Biochemist: The target is large ribosomal subunit protein bL9 from Halorhodospira halophila, and the design is a 77-residue minibinder.

Target sequence: MELILLEKVSNLGNLGDRVRVRPGYGRNYLLPYGKAKMATEENIRYFEERRAELEKAAREAEQAAQARLEQLQELTLTIKAKVGEQGKLFGSVGPADIAEAAEQAGVELARREVRMPEGPIRVAGEYDVQVSLYTDVEGTVKVVVEGDAS

Starting binder: EPPPPIESPEDRLVFRAIDRVLDVLRARGYSDNTIDKAEEEMVNLVIELKKKGVDFSYFSFDFLFYFFYYLIIKFLQ

In silico complex, binder last:
Amino acid sequence: MELILLEKVSNLGNLGDRVRVRPGYGRNYLLPYGKAKMATEENIRYFEERRAELEKAAREAEQAAQARLEQLQELTLTIKAKVGEQGKLFGSVGPADIAEAAEQAGVELARREVRMPEGPIRVAGEYDVQVSLYTDVEGTVKVVVEGDAS
Amino acid sequence: EPPPPIESPEDRLVFRAIDRVLDVLRARGYSDNTIDKAEEEMVNLVIELKKKGVDFSYFSFDFLFYFFYYLIIKFLQ
Repeated sequence: MELILLEKVSNLGNLGDRVRVRPGYGRNYLLPYGKAKMATEENIRYFEERRAELEKAAREAEQAAQARLEQLQELTLTIKAKVGEQGKLFGSVGPADIAEAAEQAGVELARREVRMPEGPIRVAGEYDVQVSLYTDVEGTVKVVVEGDAS
Repeated sequence: EPPPPIESPEDRLVFRAIDRVLDVLRARGYSDNTIDKAEEEMVNLVIELKKKGVDFSYFSFDFLFYFFYYLIIKFLQ
């Protein structure tokens, strides 16, 4: 399956690159998510006519994501949770809770942009939580999970 | 960026039907460009029907093959 990329895709190529991929990767990921189109003569011509516009949109999206990352890095997100002995939470703090805390602090953050490879937080404490806002725009946000013993 | 989705059994069946249609088009001598257009049309339709809640596990391979084949023959006219 030969495609033309409409955005940068990690480990595959840049906006405008023609790439050959396994059909499953194209049909289940690149095409449905709008990351690529089939490399037909029509699609290539249409892309070239719009290249400057697409490149501008990509730069603006990257700059906006970088600005959001800088705002998040200036924040400390405080989440109050009920705790038992030794600060263990009765539940957990996951990506949705962190996204909600960021929104309440005035910075947009979607659940899908939060990366917790070791699973949700289960103990009160201070954490640097990974976020991925755009291709190659990644960093951490400080999260403090406080016990609400009363 | 989310990881690529895992291919379901019904997705495998649908894609096998699409592949069979593409094989028929190749055997009839259609150009690579035309075959790519046909593939894109069929995949886009699958994406749209899934958004509308269509359950492809309900259909047999033969039904899916003839459905896509008829669609593509009409599209290529």

Where do they meet?

Structural biologist: At a helical stretch of the target bearing Arg27, Asn28, Leu31 and Pro32, beside strand residues Met1 and Met38 and the segment from Thr40 to Asn43. All structures and binding effects here are computed estimates, untested by experiment.

Biochemist: Which direction does binding move with the binder swaps Glu1Ile + Asn33His + Lys37Gln?

Structural biologist: Sharply downward, by prediction. Originally, the binder's loop residue Glu1 hydrogen-bonds to target Tyr29 and Arg115, while Asn33 and Lys37 in helix 2 meet target Glu41 and Thr40, respectively. The variant cannot be placed reliably, so no single swap can be blamed. The start remains the running best.

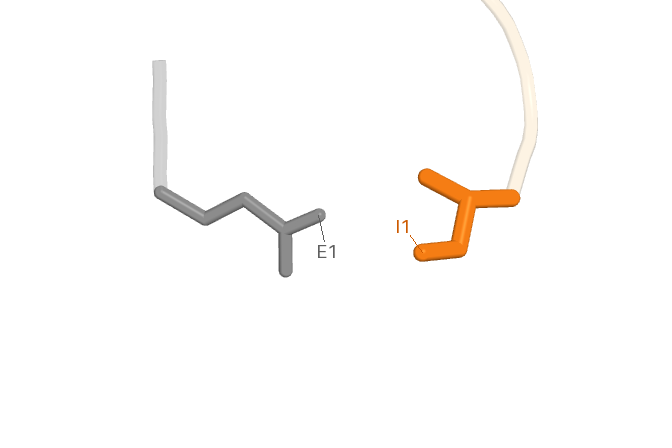
Glu1Ile, with the old binder overlaid on the new pose and no target residue near enough to draw; close-ups show old side chains gray, new ones orange and target residues blue. In every panel, a dashed line is a polar contact in that particular model; some don't hold up in repeat predictions, and the text doesn't count them.

Biochemist: Characterise the effect of Glu1Gly + Lys37Arg.

Structural biologist: Neutral: predicted binding is about the same, and neither swap is kept. Glycine gives up Glu1's hydrogen bonds, and binder Val43 loses target Leu31. Arg37 stays against target Thr40 and adds a salt bridge to target Glu42, perhaps compensating.

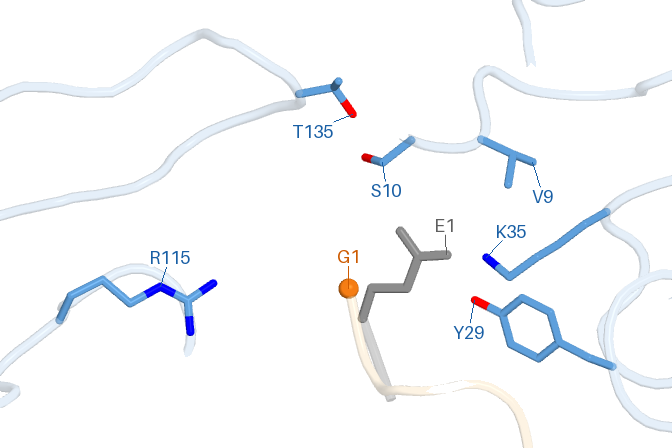
Glu1Gly, with target residues including Tyr29 and Arg115.

Biochemist: Would Pro4Leu + Glu7His hurt how the binder sticks?

Structural biologist: Yes, it's predicted to hurt badly, so both are dropped. In the binder's opening loop, Pro4 rests against target Tyr25 and Tyr29, and Glu7 grazes target Asn28. Losing proline's rigidity might matter, but the variant has no dependable pose to show why.

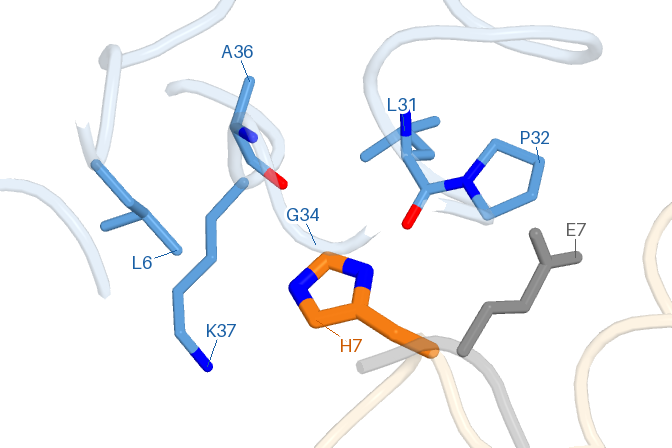
Glu7His, with the old binder overlaid on the new pose, near target Leu31, Pro32 and Lys37.

Biochemist: Which way does binding go with Pro4Trp + Glu40Leu?

Structural biologist: Steeply downward in the prediction, and the variant is discarded. Binder Glu40, in helix 2, hydrogen-bonds to target Asn43 and the backbone of target Met38, which leucine's side chain cannot do. The bulky tryptophan could also be responsible; the new placement is too uncertain to tell.

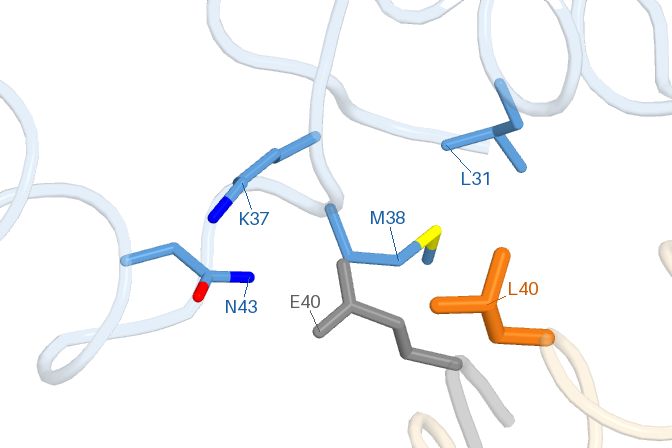
Glu40Leu, with target Leu31, Lys37, Met38 and Asn43.

Biochemist: What is the effect of Glu1Gly + Lys50Arg?

Structural biologist: Favourable: predicted binding improves slightly, making this the running best. Gly1 only brushes target Arg115 and Ser132. Arg50, in helix 2, just reaches target Asn28, where lysine had no stable partner, and binder Pro5 loses target Tyr29. These faint contacts don't explain the gain.

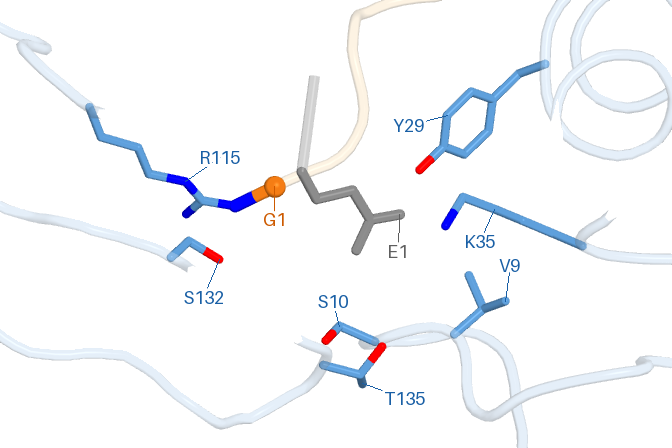
Glu1Gly, with target residues including Tyr29, Arg115 and Ser132.

Biochemist: Would Phe15Asp + Asp36Ala hurt?

Structural biologist: No, it's predicted to help greatly, and both join the running best. In binder helix 1, Phe15 simply lies against target Arg27 and Asn28. Asp15 forms a salt bridge and a backbone hydrogen bond with that arginine, and hydrogen-bonds to the asparagine. Binder Asp11 and Ile18 also settle against this pair, though Glu40 loses its bond to target Met38. In helix 2, Ala36 only skims that methionine, where aspartate packed. A carboxylate plausibly suits the polar, positive patch better than a phenyl ring, but either swap could contribute.

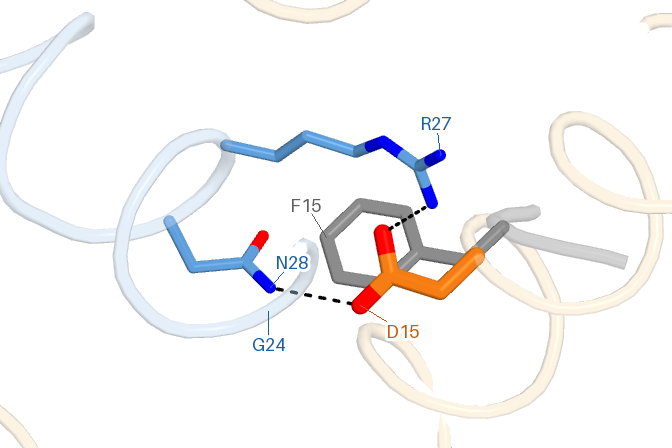
Phe15Asp, with target Gly24, Arg27 and Asn28.

Biochemist: Which direction does binding move with Pro4Met + Asp19Glu?

Structural biologist: Downward, as modelled, so the running best stands. Met4 keeps target Tyr25 but not Tyr29. Glu19, in helix 1, preserves a salt bridge to target Arg27, yet binder Asp15 loses its backbone hydrogen bond there. The longer acid may disturb the fit around that arginine.

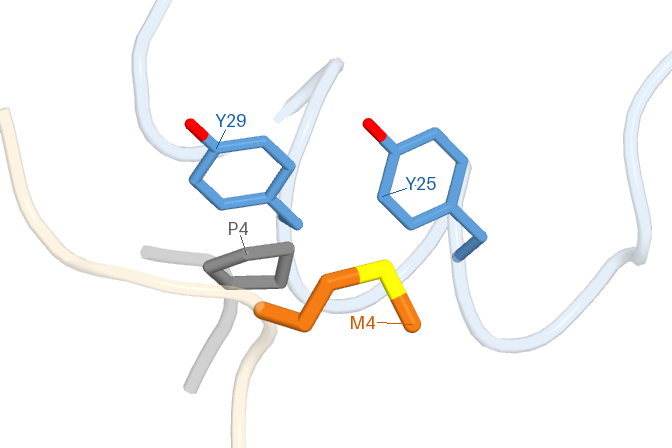
Pro4Met, with target Tyr25 and Tyr29.

Biochemist: Characterise Gly1Glu + Asp15Phe + Leu71Phe.

Structural biologist: Unfavourable: predicted binding suffers, and nothing is kept. Phe15 trades the polar bonds to target Arg27 and Asn28 for packing, and binder Asp11 and Ile18 disengage, a likely cost. Glu1 bonds to target Tyr29 and Lys35 but approaches the like-charged target Glu7. Position 71, in helix 3, has no lasting target contact either way.

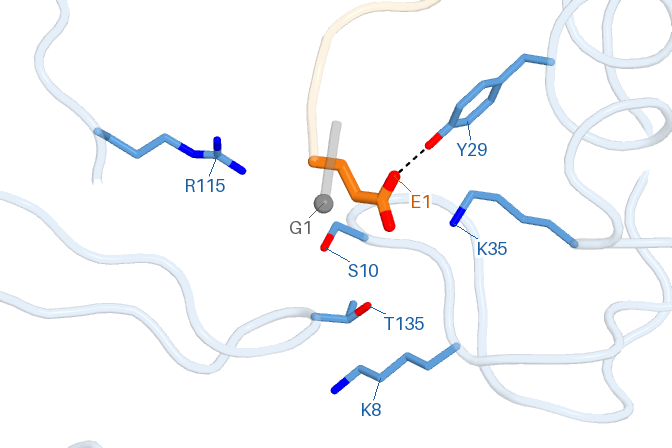
Gly1Glu, with target residues including Ser10, Tyr29 and Lys35.

Biochemist: Would Pro4Met + Ile47Met weaken binding?

Structural biologist: No, the prediction shows no real effect, so the running best stays. Met4 again touches only target Tyr25, while binder Pro2 picks up target Val9, Ser10 and Tyr29. Met47, in helix 2, covers target Pro32 as isoleucine does, suggesting some tolerance there.

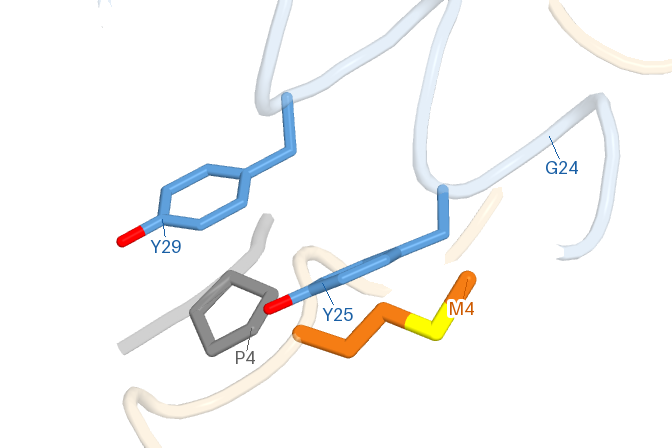
Pro4Met, with target Gly24, Tyr25 and Tyr29.

Biochemist: Where does binding go with Asn33Asp + Glu40Asp?

Structural biologist: Probably downward, though the prediction leaves doubt; neither is adopted. Asp33 retains the hydrogen bond to target Glu41's backbone but puts a negative charge beside that acid. The shorter Asp40 still contacts target Met38 but loses the bond to target Asn43. Either could be costly.

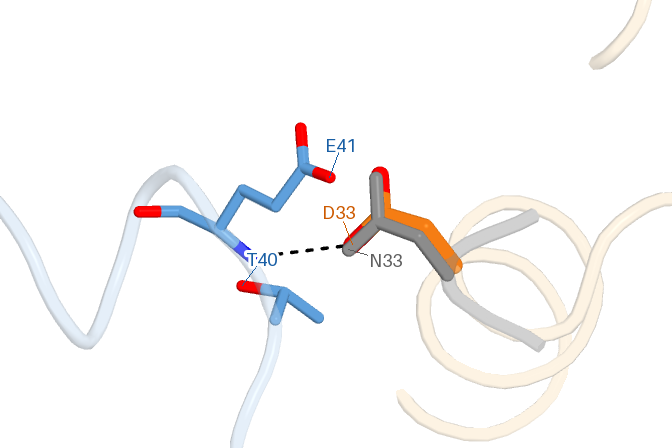
Asn33Asp, with target Thr40 and Glu41.

Biochemist: How would you describe the effect of Asp15Phe + Lys37Arg?

Structural biologist: Slightly unfavourable for predicted binding, so it's set aside. Arg37 sits more closely against target Thr40, but Phe15 again forfeits the polar bonds to target Arg27 and Asn28. Both variants restoring phenylalanine fall behind, which supports a polar residue here without isolating its effect.

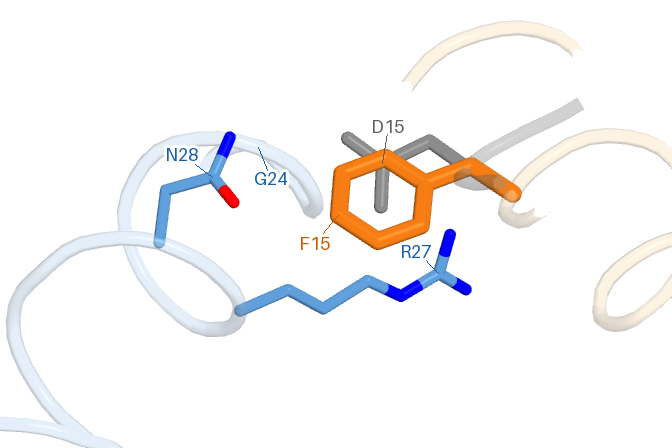
Asp15Phe, with target Gly24, Arg27 and Asn28.

Biochemist: Would Gly1Asp + Thr34Ile hurt?

Structural biologist: Yes, it's predicted to hurt a little, and neither carries forward. Unlike glycine, Asp1 hydrogen-bonds to target Ser10, Tyr29, Arg115 and Ser132, although binder Pro4 leaves that tyrosine. Position 34, in helix 2, has no consistent target partner before or after. The contacts don't readily account for the decline.

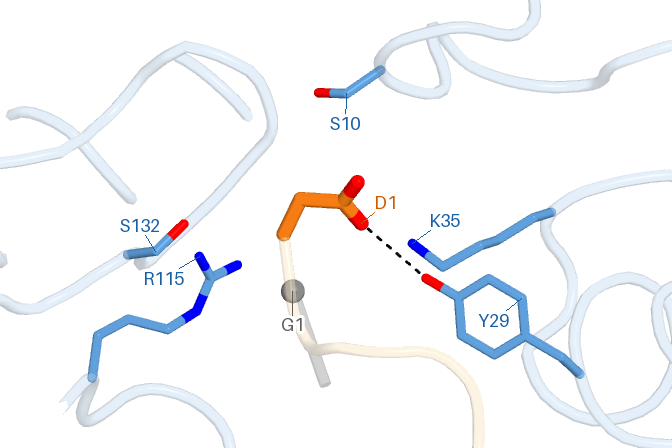
Gly1Asp, with target Ser10, Tyr29, Lys35, Arg115 and Ser132.

Biochemist: Which direction does binding move with Asn33His + Ala36Lys?

Structural biologist: Downward, by prediction, leaving the running best unchanged. His33 loses asparagine's packing and hydrogen bond with target Glu41, and binder Asp15 loses its backbone bond to target Arg27. Binder Lys36 and Lys37 gain salt bridges to target Glu2 and Glu42, respectively, but these apparently don't make up the difference.

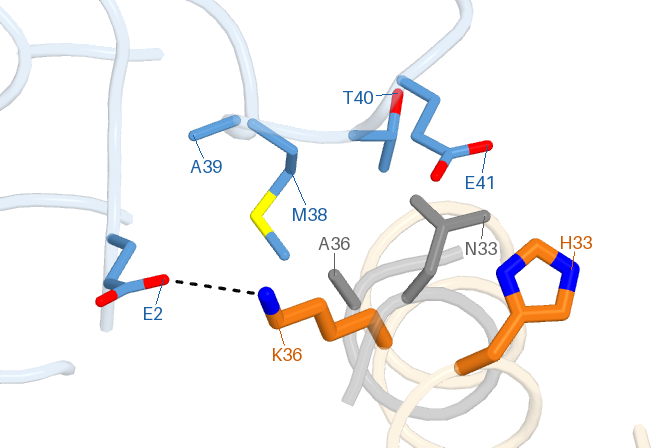
Ala36Lys and Asn33His, with target residues including Glu2, Met38 and Glu41.

Biochemist: Characterise Gly1Glu + Ile47Thr.

Structural biologist: Neutral: modelled binding is essentially unaltered, and the swaps aren't retained. The smaller Thr47 still meets target Pro32. Glu1 adds hydrogen bonds to target Arg115, Ser132, Tyr134 and Thr135, while binder Asp15 loses its backbone bond to target Arg27. Chain ends are often mobile, so bonds there may be worth little.

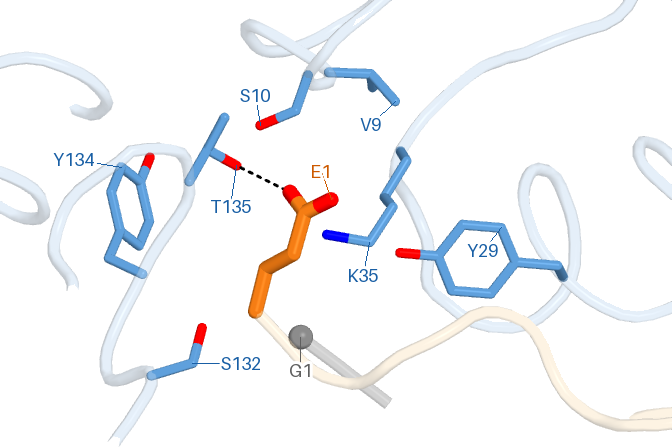
Gly1Glu, with target residues including Ser132, Tyr134 and Thr135.

Biochemist: Would Glu40Gln + Val43Ile hurt how it sticks?

Structural biologist: Yes, it's predicted to, so both are left out. Gln40 keeps target Met38 and Asn43, and Ile43, in helix 2, lies against target Arg27 and Leu31 just as valine does. The unchanged contacts offer no explanation; lost charge or added bulk might be responsible.

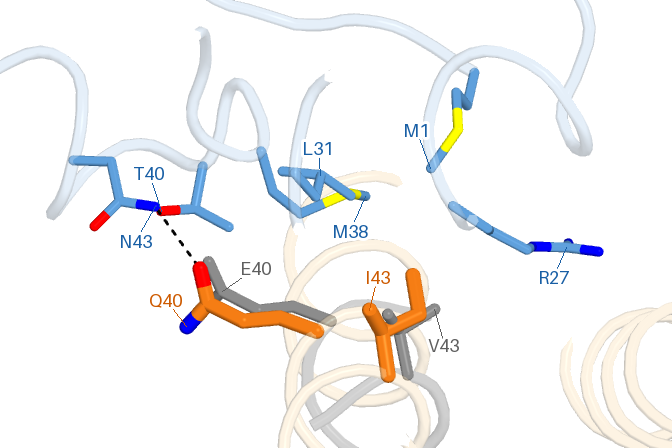
Val43Ile and Glu40Gln, with target residues including Arg27, Leu31, Met38 and Asn43.

Biochemist: Which way does Asp15Asn + Ile18Leu move binding?

Structural biologist: Nowhere much; the prediction stays flat and the running best holds. Asn15 loses the salt bridge but keeps the hydrogen bonds to target Arg27 and Asn28, and Leu18 still leans on that arginine. Hydrogen bonding may matter more than charge at position 15, though new bonds from binder Asp11 and Glu40 could mask a loss.

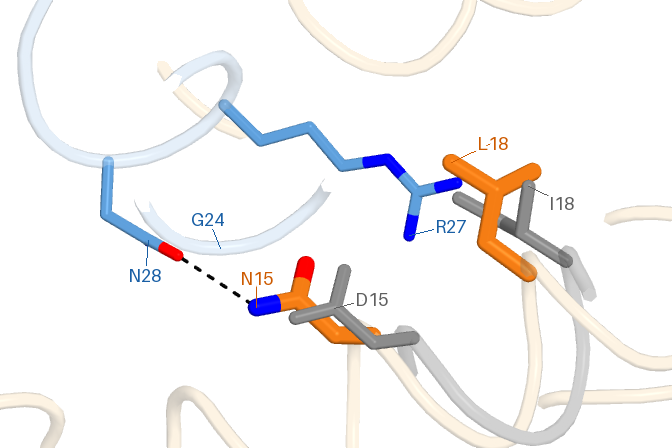
Asp15Asn and Ile18Leu, with target Gly24, Arg27 and Asn28.

Biochemist: What is the effect of Asp11Thr + Lys51Arg + Tyr58Asp?

Structural biologist: Favourable: predicted binding improves slightly, and all three enter the running best. Thr11, in helix 1, keeps aspartate's contact with target Asn28. Arg51, in helix 2, newly grazes target Pro32, while loop position 58 remains without a firm partner. Binder Pro3 gains target Tyr33 as Pro4 loses target Tyr29. No contact clearly explains the improvement.

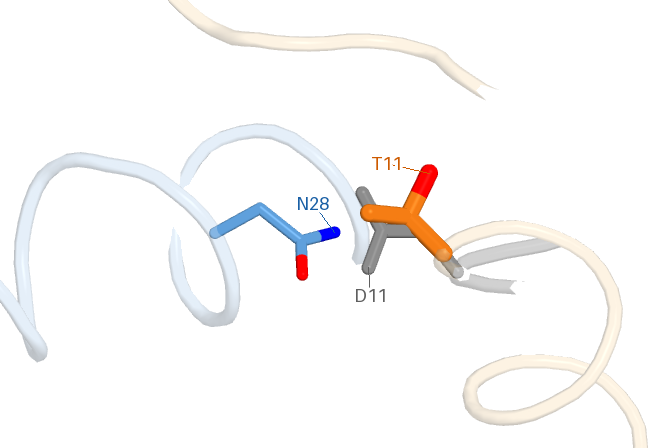
Asp11Thr, with target Asn28.

Biochemist: Would Val43Glu + Arg50Gln hurt?

Structural biologist: Yes, it's predicted to hurt severely, and both are rejected. In the running best, Val43 nestles against target Arg27 and Leu31, and Arg50 hydrogen-bonds to target Asn28. Placing a charge against leucine or disturbing that bond could be costly, but the variant gives no trustworthy arrangement to inspect.

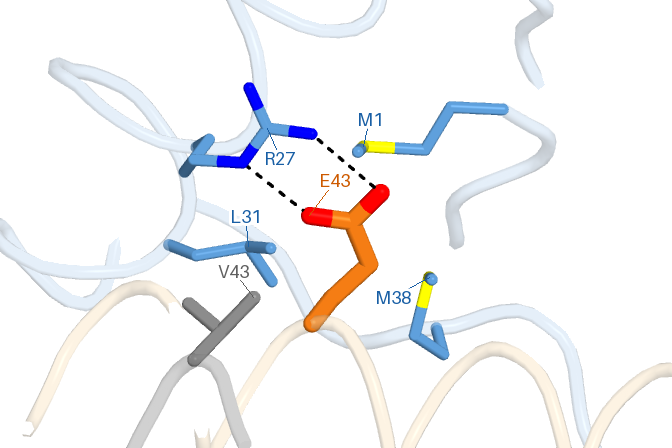
Val43Glu, with target Met1, Arg27, Leu31 and Met38.

Biochemist: Which design comes out best overall?

Structural biologist: The one carrying Glu1Gly + Asp11Thr + Phe15Asp + Asp36Ala + Lys50Arg + Lys51Arg + Tyr58Asp. It is predicted to bind far better than the start, with moderate confidence in its interface.

Final binder: GPPPPIESPETRLVDRAIDRVLDVLRARGYSDNTIAKAEEEMVNLVIELRRKGVDFSDFSFDFLFYFFYYLIIKFLQ

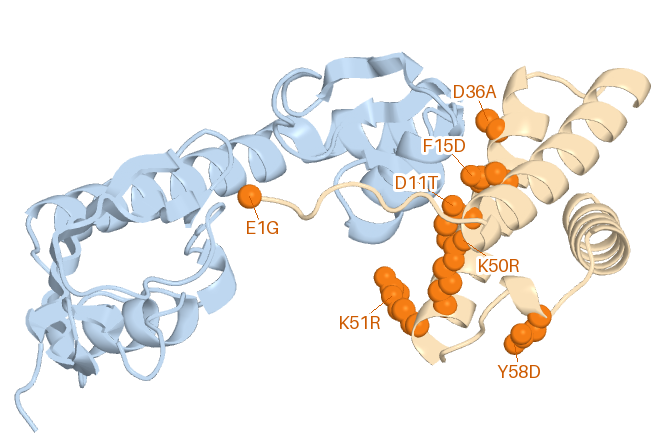
The final complex, with the target pale blue, the binder pale orange and side chains that differ from the start as orange spheres.

Biochemist: So what does this target want from a binder?

Structural biologist: The predictions favour polar partners around target Arg27 and Asn28. Binder Asp15, Asp19 and Glu39 form salt bridges with the arginine, with Ile18 alongside, while Asp15 and Arg50 hydrogen-bond to the asparagine. Asparagine also seems acceptable at binder position 15.

Along helix 2, they favour compact, nonpolar Val43 against target Leu31, and a side chain at 47 that covers target Pro32, where isoleucine, methionine and threonine all appear to serve. They also favour neutral Asn33 bonding to target Glu41's backbone, and Glu40 spanning target Met38 and Asn43.

They argue against phenylalanine at binder position 15, lengthening Asp19, and the replacements tried at 33, 40 and 43, although each came with other swaps. Extra hydrogen bonds from the binder's first residue bring no evident predicted gain.